A tyrosine, set in a strand between an aspartate and a phenylalanine, marked the middle of this site on the YopX protein domain-containing protein from Enterococcus. Around it lay a lysine, a second aspartate and a stretch of hydrophobic side chains.

Target sequence: MNKPKFRAWDKINQKMYQVSSIHIEDEYMYLFDKNIYEGEFTRKNEDVILMQYTGLKDDSEEQFEIYEKSIVKVVDNQGDYFIGVVEYFADENYPAFDIHAKYYKGWYFESNVLSEAKQNDTLSIYVIGDIYTTPELLSGVE

The binder was an antibody Fv, numbered sequentially along each chain. Its residues are labelled heavy or light, and unlabelled residues belong to the target.

Starting design: VH: EVQLVQSGPELKKPGASVKVSCKASGYIFSVFNINWVRQAPGQGLEWMGWIDAFLGKITYADDFKGRFVFSLDTSVSTAYLQISSLKAEDTAVYYCERIANDSNWGQGTLVTVSS VL: DIQVTQSPSSLSASVGDRVTITCITSTDIYKKLNWYQQKPGKVPKLLISGASYLEPGVPSRFSGSGSGTDFTLTISSLQPEDVATYYCLQKYNRQWTFGQGTKVEIK

The predicted pose of the binder on its target:
């Protein structure tokens, strides 16, 4: 059972919000803000960057949700790790959430990094931020 | 720009203690590991272990269990190496290294132990 | 404990020569091997990760190869600025080990 879920980076407020609704024909959406009394406000599609939930949670005790553009730390059981960005690869005719190979040079993955990180007992994956809220996490990573 | 700036050289007597600092800048300190590496004068590199502030884990190389303690102060983005009960054979340059997708080294801290 | 035997301990070569440095491990390390360069009076610098991945900014005359227990760093055409001590680091089993180092000089 797949329940689509989204967050959006609001370019105007420079803040990440959960998405309440998407109005496809009229090209706007409602964003959730717990600090206002209706809980929602509107944004045009052009004023946000929309990000989809992958359906996967990280391996922390909190079990943070992994979204498009999440920055993750992937740790093996040998004391090694890499930091990468979760992306959706439809532009390359690969309709999946994954991590670009530039982030895990010298590592071997058979197909999908997110899938292997969740299925392989020797790997753990942790959400540490995202490219909009915490772009500085990528300093010295690329 | 990622930088690791270490504390200055130390001259100590046997039996004393020393604490080497490694101040990081240019990245988010709390999510990257810090390696410690020793190099005695005229000798090769020795891996001492690493500390991971994000997972709360420390690994010491077997030869460095005991008198060598790694710690962090994330509020000032600084890693520490403390050496107790100093011996003459502890005389070396001590490096911190941030290793992730790339590698950045501190400039090294010379610790000299002599009577 | 995984033993690492790096050879030779030193070498002298002419500018333009091909230089080969080896690391042999006591057990398979699944390409968990880095190569470092330390020029005289300088801090170490990572050249190669994962046995064969050349780090950004490292000249293309450097290459790494090998798998299992046998690993090689090659400098295809030695340059004067390549005078340094080179170290491998095995990163398997949570007890990581540097090789003893190889001092490279120009003759």
């Amino acid at each position: 059972m797949n329940k689509p879920k989204f967050r959006a980076w609001d370019k105007i407020n420079q803040k990440m919000y959960q998405v309440s609704s998407i109005h496809i024909e009229d090209e706007y959406m409602y964003l959730f803000d717990k600090n206002i009394y209706e809980g929602e406000f509107t944004r045009k599609n052009e004023d946000v960057i929309l990000m989809q939930y992958t359906g996967l949670k990280d391996d922390s005790e909190e079990q943070f949700e992994i979204y498009e553009k999440s920055i993750v730390k992937v740790v093996d059981n040998q004391g090694d790790y890499f930091i990468g960005v979760v992306e959706y690869f439809a532009d390359e005719n690969y309709p999946a959430f994954d991590i670009h190979a530039k982030y895990y040079k010298g590592w071997y993955f058979e197909s999908n990094v997110l899938s292997e990180a969740k299925q392989n007992d020797t790997l753990s994956i942790y959400v540490i931020g995202d490219i909009y809220t915490t772009p500085e996490l990528l300093s010295g990573v690329e | 720009e990622v930088q690791l700036v270490q504390s200055g050289p130390e001259l100590k007597k046997p039996g004393a203690s020393v604490k080497v600092s490694c101040k990081a800048s240019g990245y988010i300190f709390s999510v990257f590991n810090i390696n410690w590496v020793r190099q005695a004068p005229g000798q090769g590199l020795e891996w001492m272990g690493w500390i991971d502030a994000f997972l709360g884990k420390i690994t010491y190389a077997d030869d460095f269990k005991g008198r060598f303690v790694f710690s962090l102060d994330t509020s000032v983005s600084t890693a520490y190496l403390q050496i107790s009960s100093l011996k003459a054979e502890d005389t070396a340059v001590y490096y911190c290294e941030r290793i992730a997708n790339d590698s950045n080294w501190g400039q090294g801290t010379l610790v000299t132990v002599s009577s | 404990d995984i033993q690492v035997t790096q050879s030779p301990s030193s070498l002298s070569a002419s500018v333009g020569d091909r230089v080969t440095i080896t690391c042999i491990t006591s057990t398979d390390i699944y390409k968990k091997l880095n190569w470092y360069q330390q020029k005289p009076g300088k801090v170490p610098k990572l050249l190669i990760s994962g046995a064969s991945y050349l780090e950004p900014g490292v000249p293309s005359r450097f290459s790494g190869s090998g798998s299992g227990t046998d690993f090689t760093l090659t400098i295809s055409s030695l340059q004067p600025e390549d005078v340094a001590t080179y170290y491998c680091l095995q990163k398997y089993n949570r007890q990581w080990t540097f090789g003893q180092g190889t001092k490279v000089e120009i003759k």

All structures and binding effects were computed, and none was measured. In the starting model, heavy F32, N33, I99 and A100 gathered around Y81, heavy D52 formed a salt bridge with K73, and heavy F54 and L55 covered V75, Y126 and I128. The light chain met the segment from D76 to D80. Each variant was built on the incumbent, the best design up to that point, and compared with it.

Heavy F54L/R98H gave a large predicted loss. The phenylalanine in CDR-H2 had rested against Y126 and I128, while the arginine in CDR-H3 only grazed S139 and G140. The variant could not be placed reliably, so its new contacts were unknown. Losing a broad aromatic face was a plausible cause, but the histidine could not be excluded.

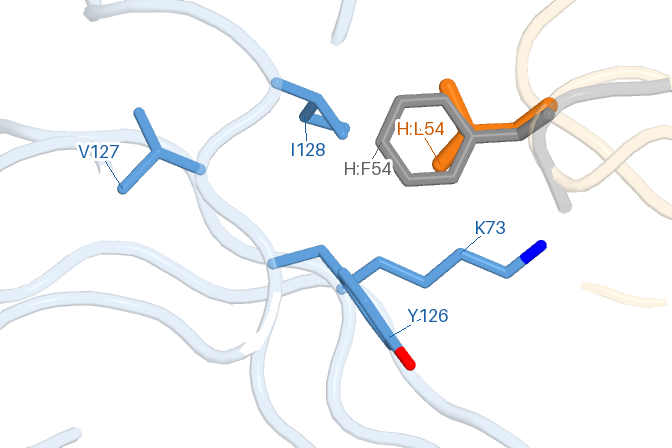
Heavy F54L beside K73, Y126, V127 and I128, with the old side chain gray, the new one orange and the target's residues blue. Throughout, dashed lines are the polar contacts of just the one model drawn; the text counts only contacts that most of the models share.

Heavy I28T/D102E left predicted binding about the same. In CDR-H1, the smaller threonine kept the isoleucine's contact with L137 and gave up E136. In CDR-H3, glutamate lay against G140 as aspartate had. Both positions seemed tolerant, and the starting design remained the incumbent.

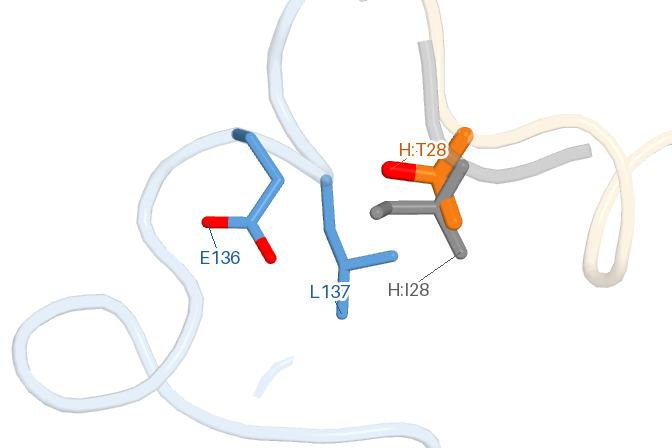
Heavy I28T near E136 and L137.

For heavy I99F/A100G, the predicted effect was strongly positive. In CDR-H3, the isoleucine had made a backbone hydrogen bond to Y81, and the phenylalanine kept it while also pressing against that tyrosine. The glycine largely withdrew from Y81, where alanine had been in contact. An aromatic partner probably suited the tyrosine, and glycine may have given it room, though neither replacement was tested alone.

Elsewhere, heavy V31 reached I83 and light Y53 reached G106, while heavy D102 eased away from G140 and light K32 lost its salt bridge with D80. This variant became the incumbent.

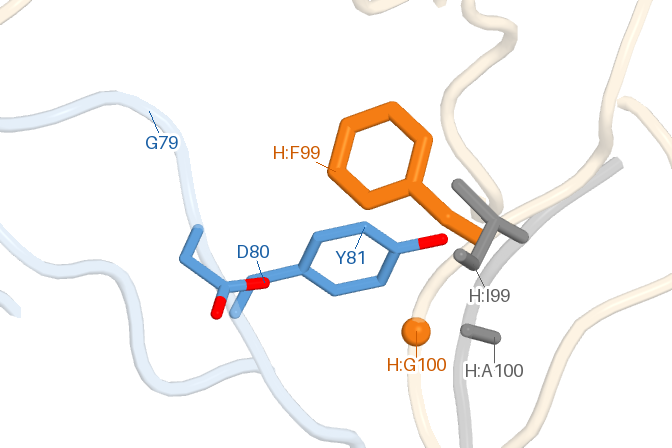
Heavy I99F/A100G beside G79, D80 and Y81.

Heavy V31L/L55H was predicted to destabilize the complex severely. Leucine in CDR-H1 reproduced the valine's backbone hydrogen bond to K73 and its contacts with I83, I128 and L137. In CDR-H2, however, the polar histidine found no lasting partner where leucine had covered V75 and Y126. Heavy N33 also lost its hydrogen bond to K73, and light K91 and W96 loosened against D80 and Q78. The uncovered hydrophobic patch was the likelier cause, although the bulkier leucine may have contributed.

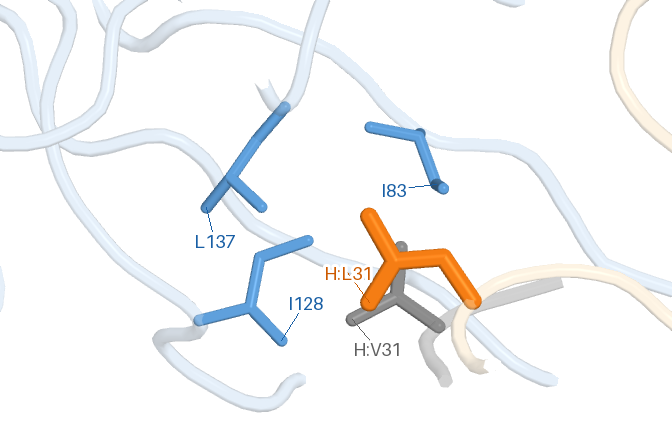
Heavy V31L among I83, I128 and L137.

A predicted loss followed from heavy Y27W/light K91R. The tryptophan in CDR-H1 only skimmed S139, like the tyrosine before it. In CDR-L3, arginine preserved the salt bridge to D80 without lying as closely against it as lysine had. Light K32 regained its own bridge to D80, so additional charge pairing did not ensure a better result. Fit may have mattered as much as charge.

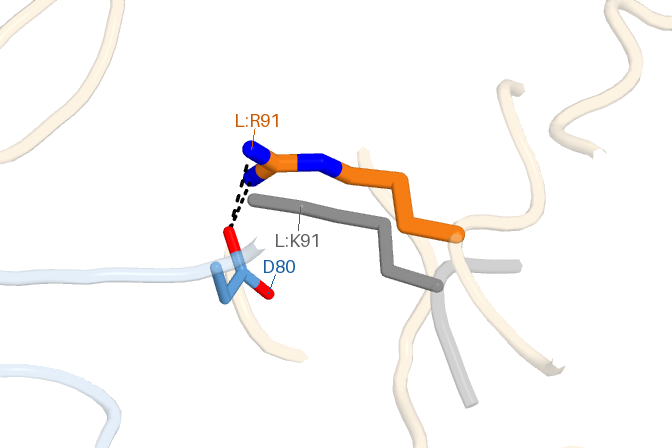
Light K91R next to D80.

Heavy D102S/light N93S brought a predicted gain and became the incumbent. Serine, like aspartate, made only slight contact with G140. In CDR-L3, the other serine lost the backbone hydrogen bond that asparagine had made to Q78. Heavy W50 gained a hydrogen bond to the Q78 backbone, and light R94 lay less closely against that residue. Removing a negative charge or resettling the loop around Q78 might have helped, but the contacts offered no clear explanation.

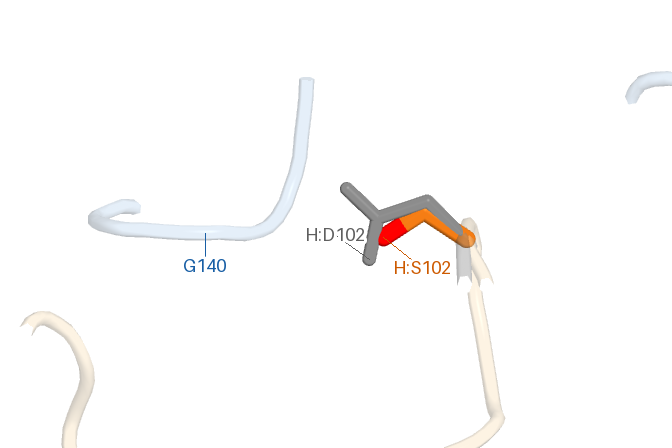
Heavy D102S near G140.

The predicted effect of heavy N101Q/light R94T was negative. Glutamine in CDR-H3 retained the asparagine's contacts with F82, I83 and V141 and its hydrogen bonds to the backbones of I83 and Y103. Threonine in CDR-L3 likewise retained the arginine's backbone hydrogen bond to Q78. Only the contact between heavy V31 and I83 disappeared, which hardly accounted for the result. The longer amide may have fitted less comfortably.

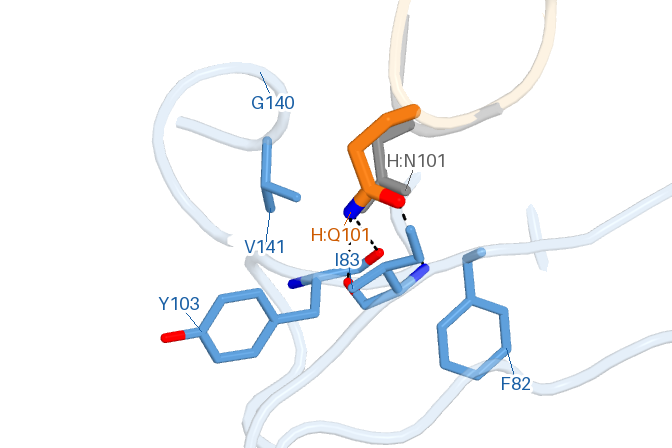
Heavy N101Q among F82, I83, Y103, G140 and V141.

With heavy F32A/light W96Y, there was no appreciable predicted change, and the incumbent stayed. Alanine in CDR-H1 surrendered most of the phenylalanine's contact with Y81, I83 and V141. In CDR-L3, tryptophan had lain along Q78, G79 and D80 and hydrogen-bonded to the Q78 backbone. Tyrosine covered less but kept that bond and added one to the D80 backbone. Heavy F54 gained contact with K73, while heavy L55 left V75. Either the heavy F32 ring was dispensable or the tyrosine compensated for it.

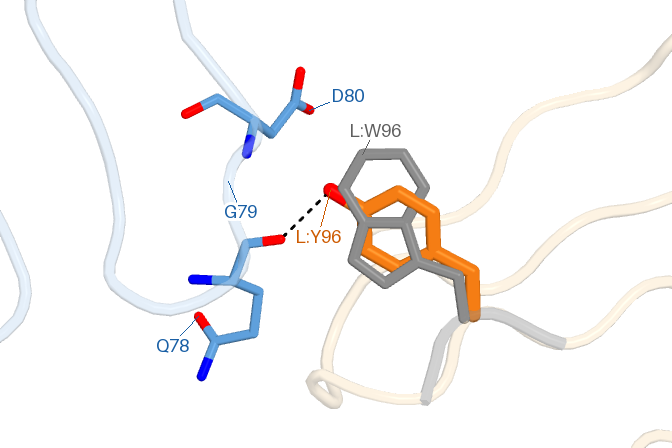
Light W96Y along Q78, G79 and D80.

Heavy Y27Q/light G50L was predicted to destabilize the complex. The glutamine stayed peripheral, near S139. In CDR-L2, leucine touched G106 and W107 but lacked the glycine's backbone hydrogen bond to Y108. Light K31 and S52 also lost Y108, and heavy F32 lost Y81. New hydrogen bonds from heavy N101 to K105 and from heavy S102 to G140 did not compensate. The bulky leucine may have displaced the target loop.

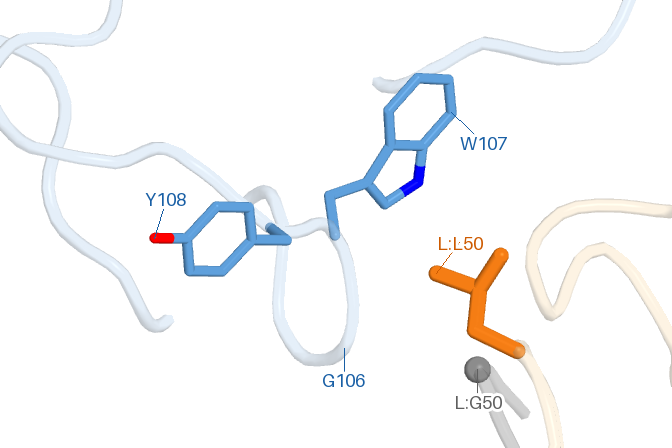
Light G50L beside G106, W107 and Y108.

Heavy Y27F/light Y53P was neutral in the prediction and was not carried forward. The phenylalanine brushed S139, much as tyrosine had. In CDR-L2, proline gave up the tyrosine's hydrogen bond to K105 and its close contact with K105 and G106, and light S52 lost its bond to Y108. These contacts at the rim apparently contributed little.

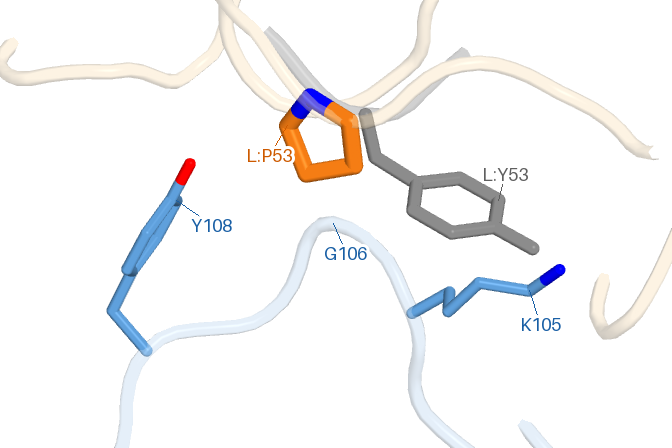
Light Y53P near K105, G106 and Y108.

Heavy G100I/light W96D produced a large predicted loss. No dependable complex emerged to show the new contacts. A branched side chain could have crowded the space beside Y81 that glycine left open. Equally, aspartate removed the ring lying along Q78 to D80 and could have been repelled by D80. Either replacement might have been sufficient.

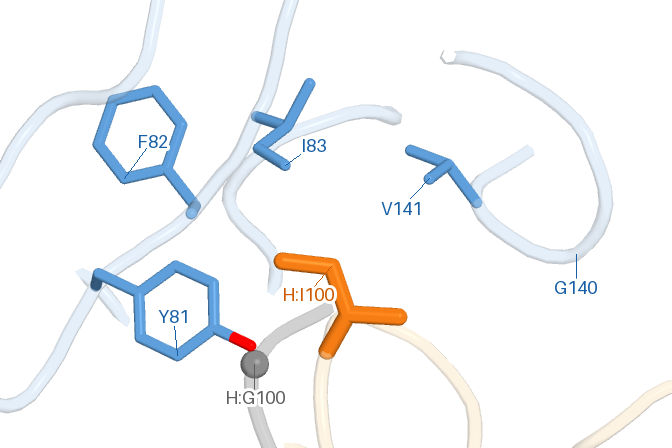
Heavy G100I beside Y81, F82, I83, G140 and V141.

The predicted effect was strongly negative for heavy F54K/N101G, whose position on the target was too uncertain to interpret. Lysine put a charge where the ring had covered Y126 and I128, close to the like-charged K73. Glycine removed the amide that had bonded to the I83 and Y103 backbones. Both variants lacking heavy F54 had now lost a reliable binding mode, although each carried a second replacement.

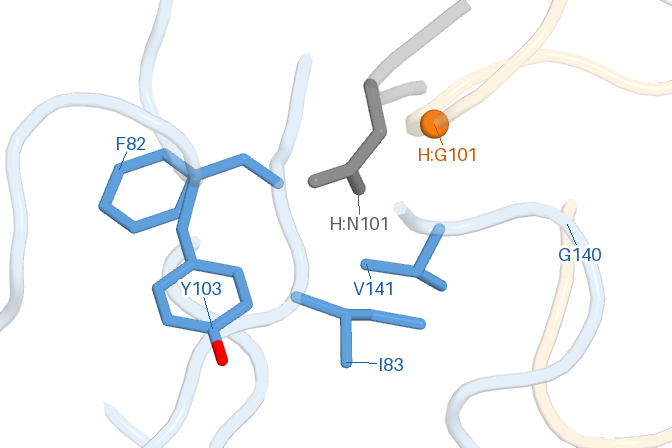
Heavy N101G among F82, I83, Y103, G140 and V141.

Heavy F32Q/light W96L registered a predicted loss. Glutamine stayed against Y81 and hydrogen-bonded to it, but abandoned I83 and V141. Leucine held no consistent contact where tryptophan had bonded to the Q78 backbone. Since the variant with heavy A32 and light Y96 had been tolerated, the likelier explanation was that light position 96 needed an aromatic hydrogen-bond donor.

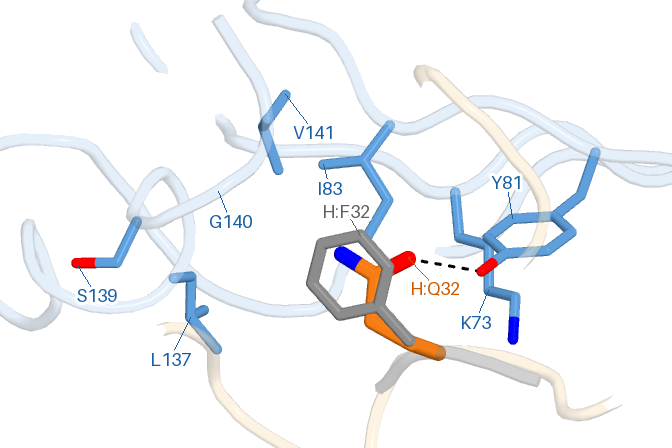
Heavy F32Q amid K73, Y81, I83, L137 and V141.

Predicted binding was essentially unchanged by heavy V31P/S102G, leaving the incumbent in place. Proline kept the backbone hydrogen bond to K73 and the contact with I128, while releasing I83 and L137. Glycine lost the serine's faint contact with G140. The backbone bond, which is made through a carbonyl that proline retains, may have mattered more than extensive side-chain contact.

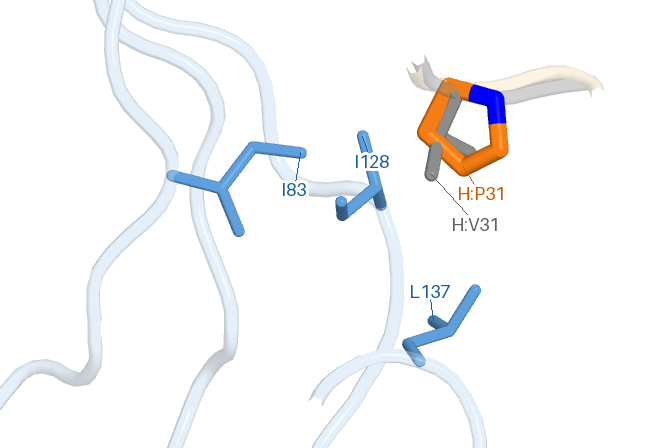
Heavy V31P near I83, I128 and L137.

Light K31H/G50N gave neither a predicted gain nor a loss. Histidine in CDR-L1 drew back from Y108, which lysine had touched. Asparagine exchanged the glycine's bond to Y108 for one to the K105 backbone and a contact with G106. Light S52 lost Y108, while heavy N101 bonded to K105 and heavy F32 and S102 engaged G140. Because this variant also let go of Y108, that alone seemed insufficient to explain the earlier result with light G50L.

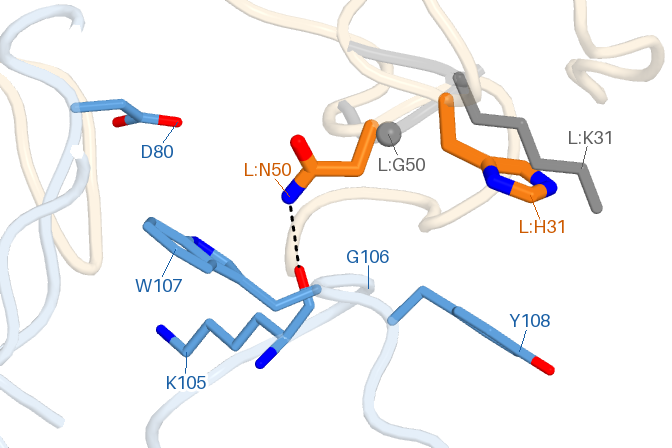
Light K31H/G50N near D80, K105, G106, W107 and Y108.

The best design overall carried heavy I99F/A100G/D102S and light N93S. It showed a large predicted gain over the start, with a confidently modelled interface.

Final design: VH: EVQLVQSGPELKKPGASVKVSCKASGYIFSVFNINWVRQAPGQGLEWMGWIDAFLGKITYADDFKGRFVFSLDTSVSTAYLQISSLKAEDTAVYYCERFGNSSNWGQGTLVTVSS VL: DIQVTQSPSSLSASVGDRVTITCITSTDIYKKLNWYQQKPGKVPKLLISGASYLEPGVPSRFSGSGSGTDFTLTISSLQPEDVATYYCLQKYSRQWTFGQGTKVEIK

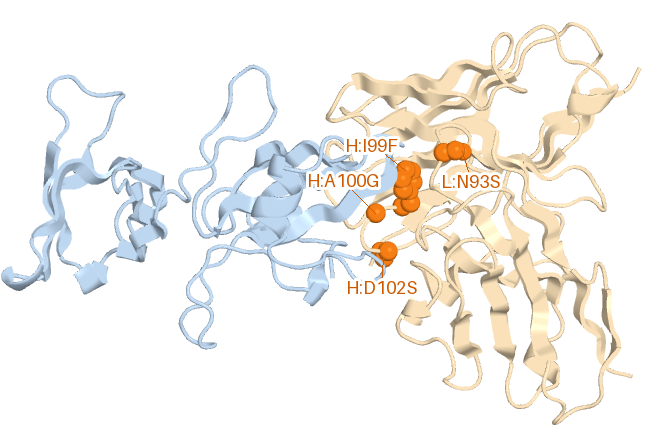
The whole final complex, with the target pale blue, the binder pale orange and the side chains that differ from the start shown as orange spheres.

Taken together, the predictions favored an aromatic ring against Y81 at heavy position 99, with glycine beside it at 100. They favored hydrophobic cover over V75, Y126 and I128 from heavy F54 and L55, a short amide at heavy 101 for the I83 and Y103 backbones, and tryptophan or tyrosine at light 96 for the Q78 backbone. The best design also kept heavy N33 and D52 at K73 and light K91 at D80, with small neutral residues at heavy 102 and light 93. Heavy 28 and light 53 appeared forgiving.

Because replacements came in pairs, the preferences at single positions remained inferences. With that limit, the predictions argued against polar or charged residues over the hydrophobic patch, branched bulk at heavy 100 or light 50, a change of length at heavy 101, and nonaromatic residues at light 96, especially an acid facing D80.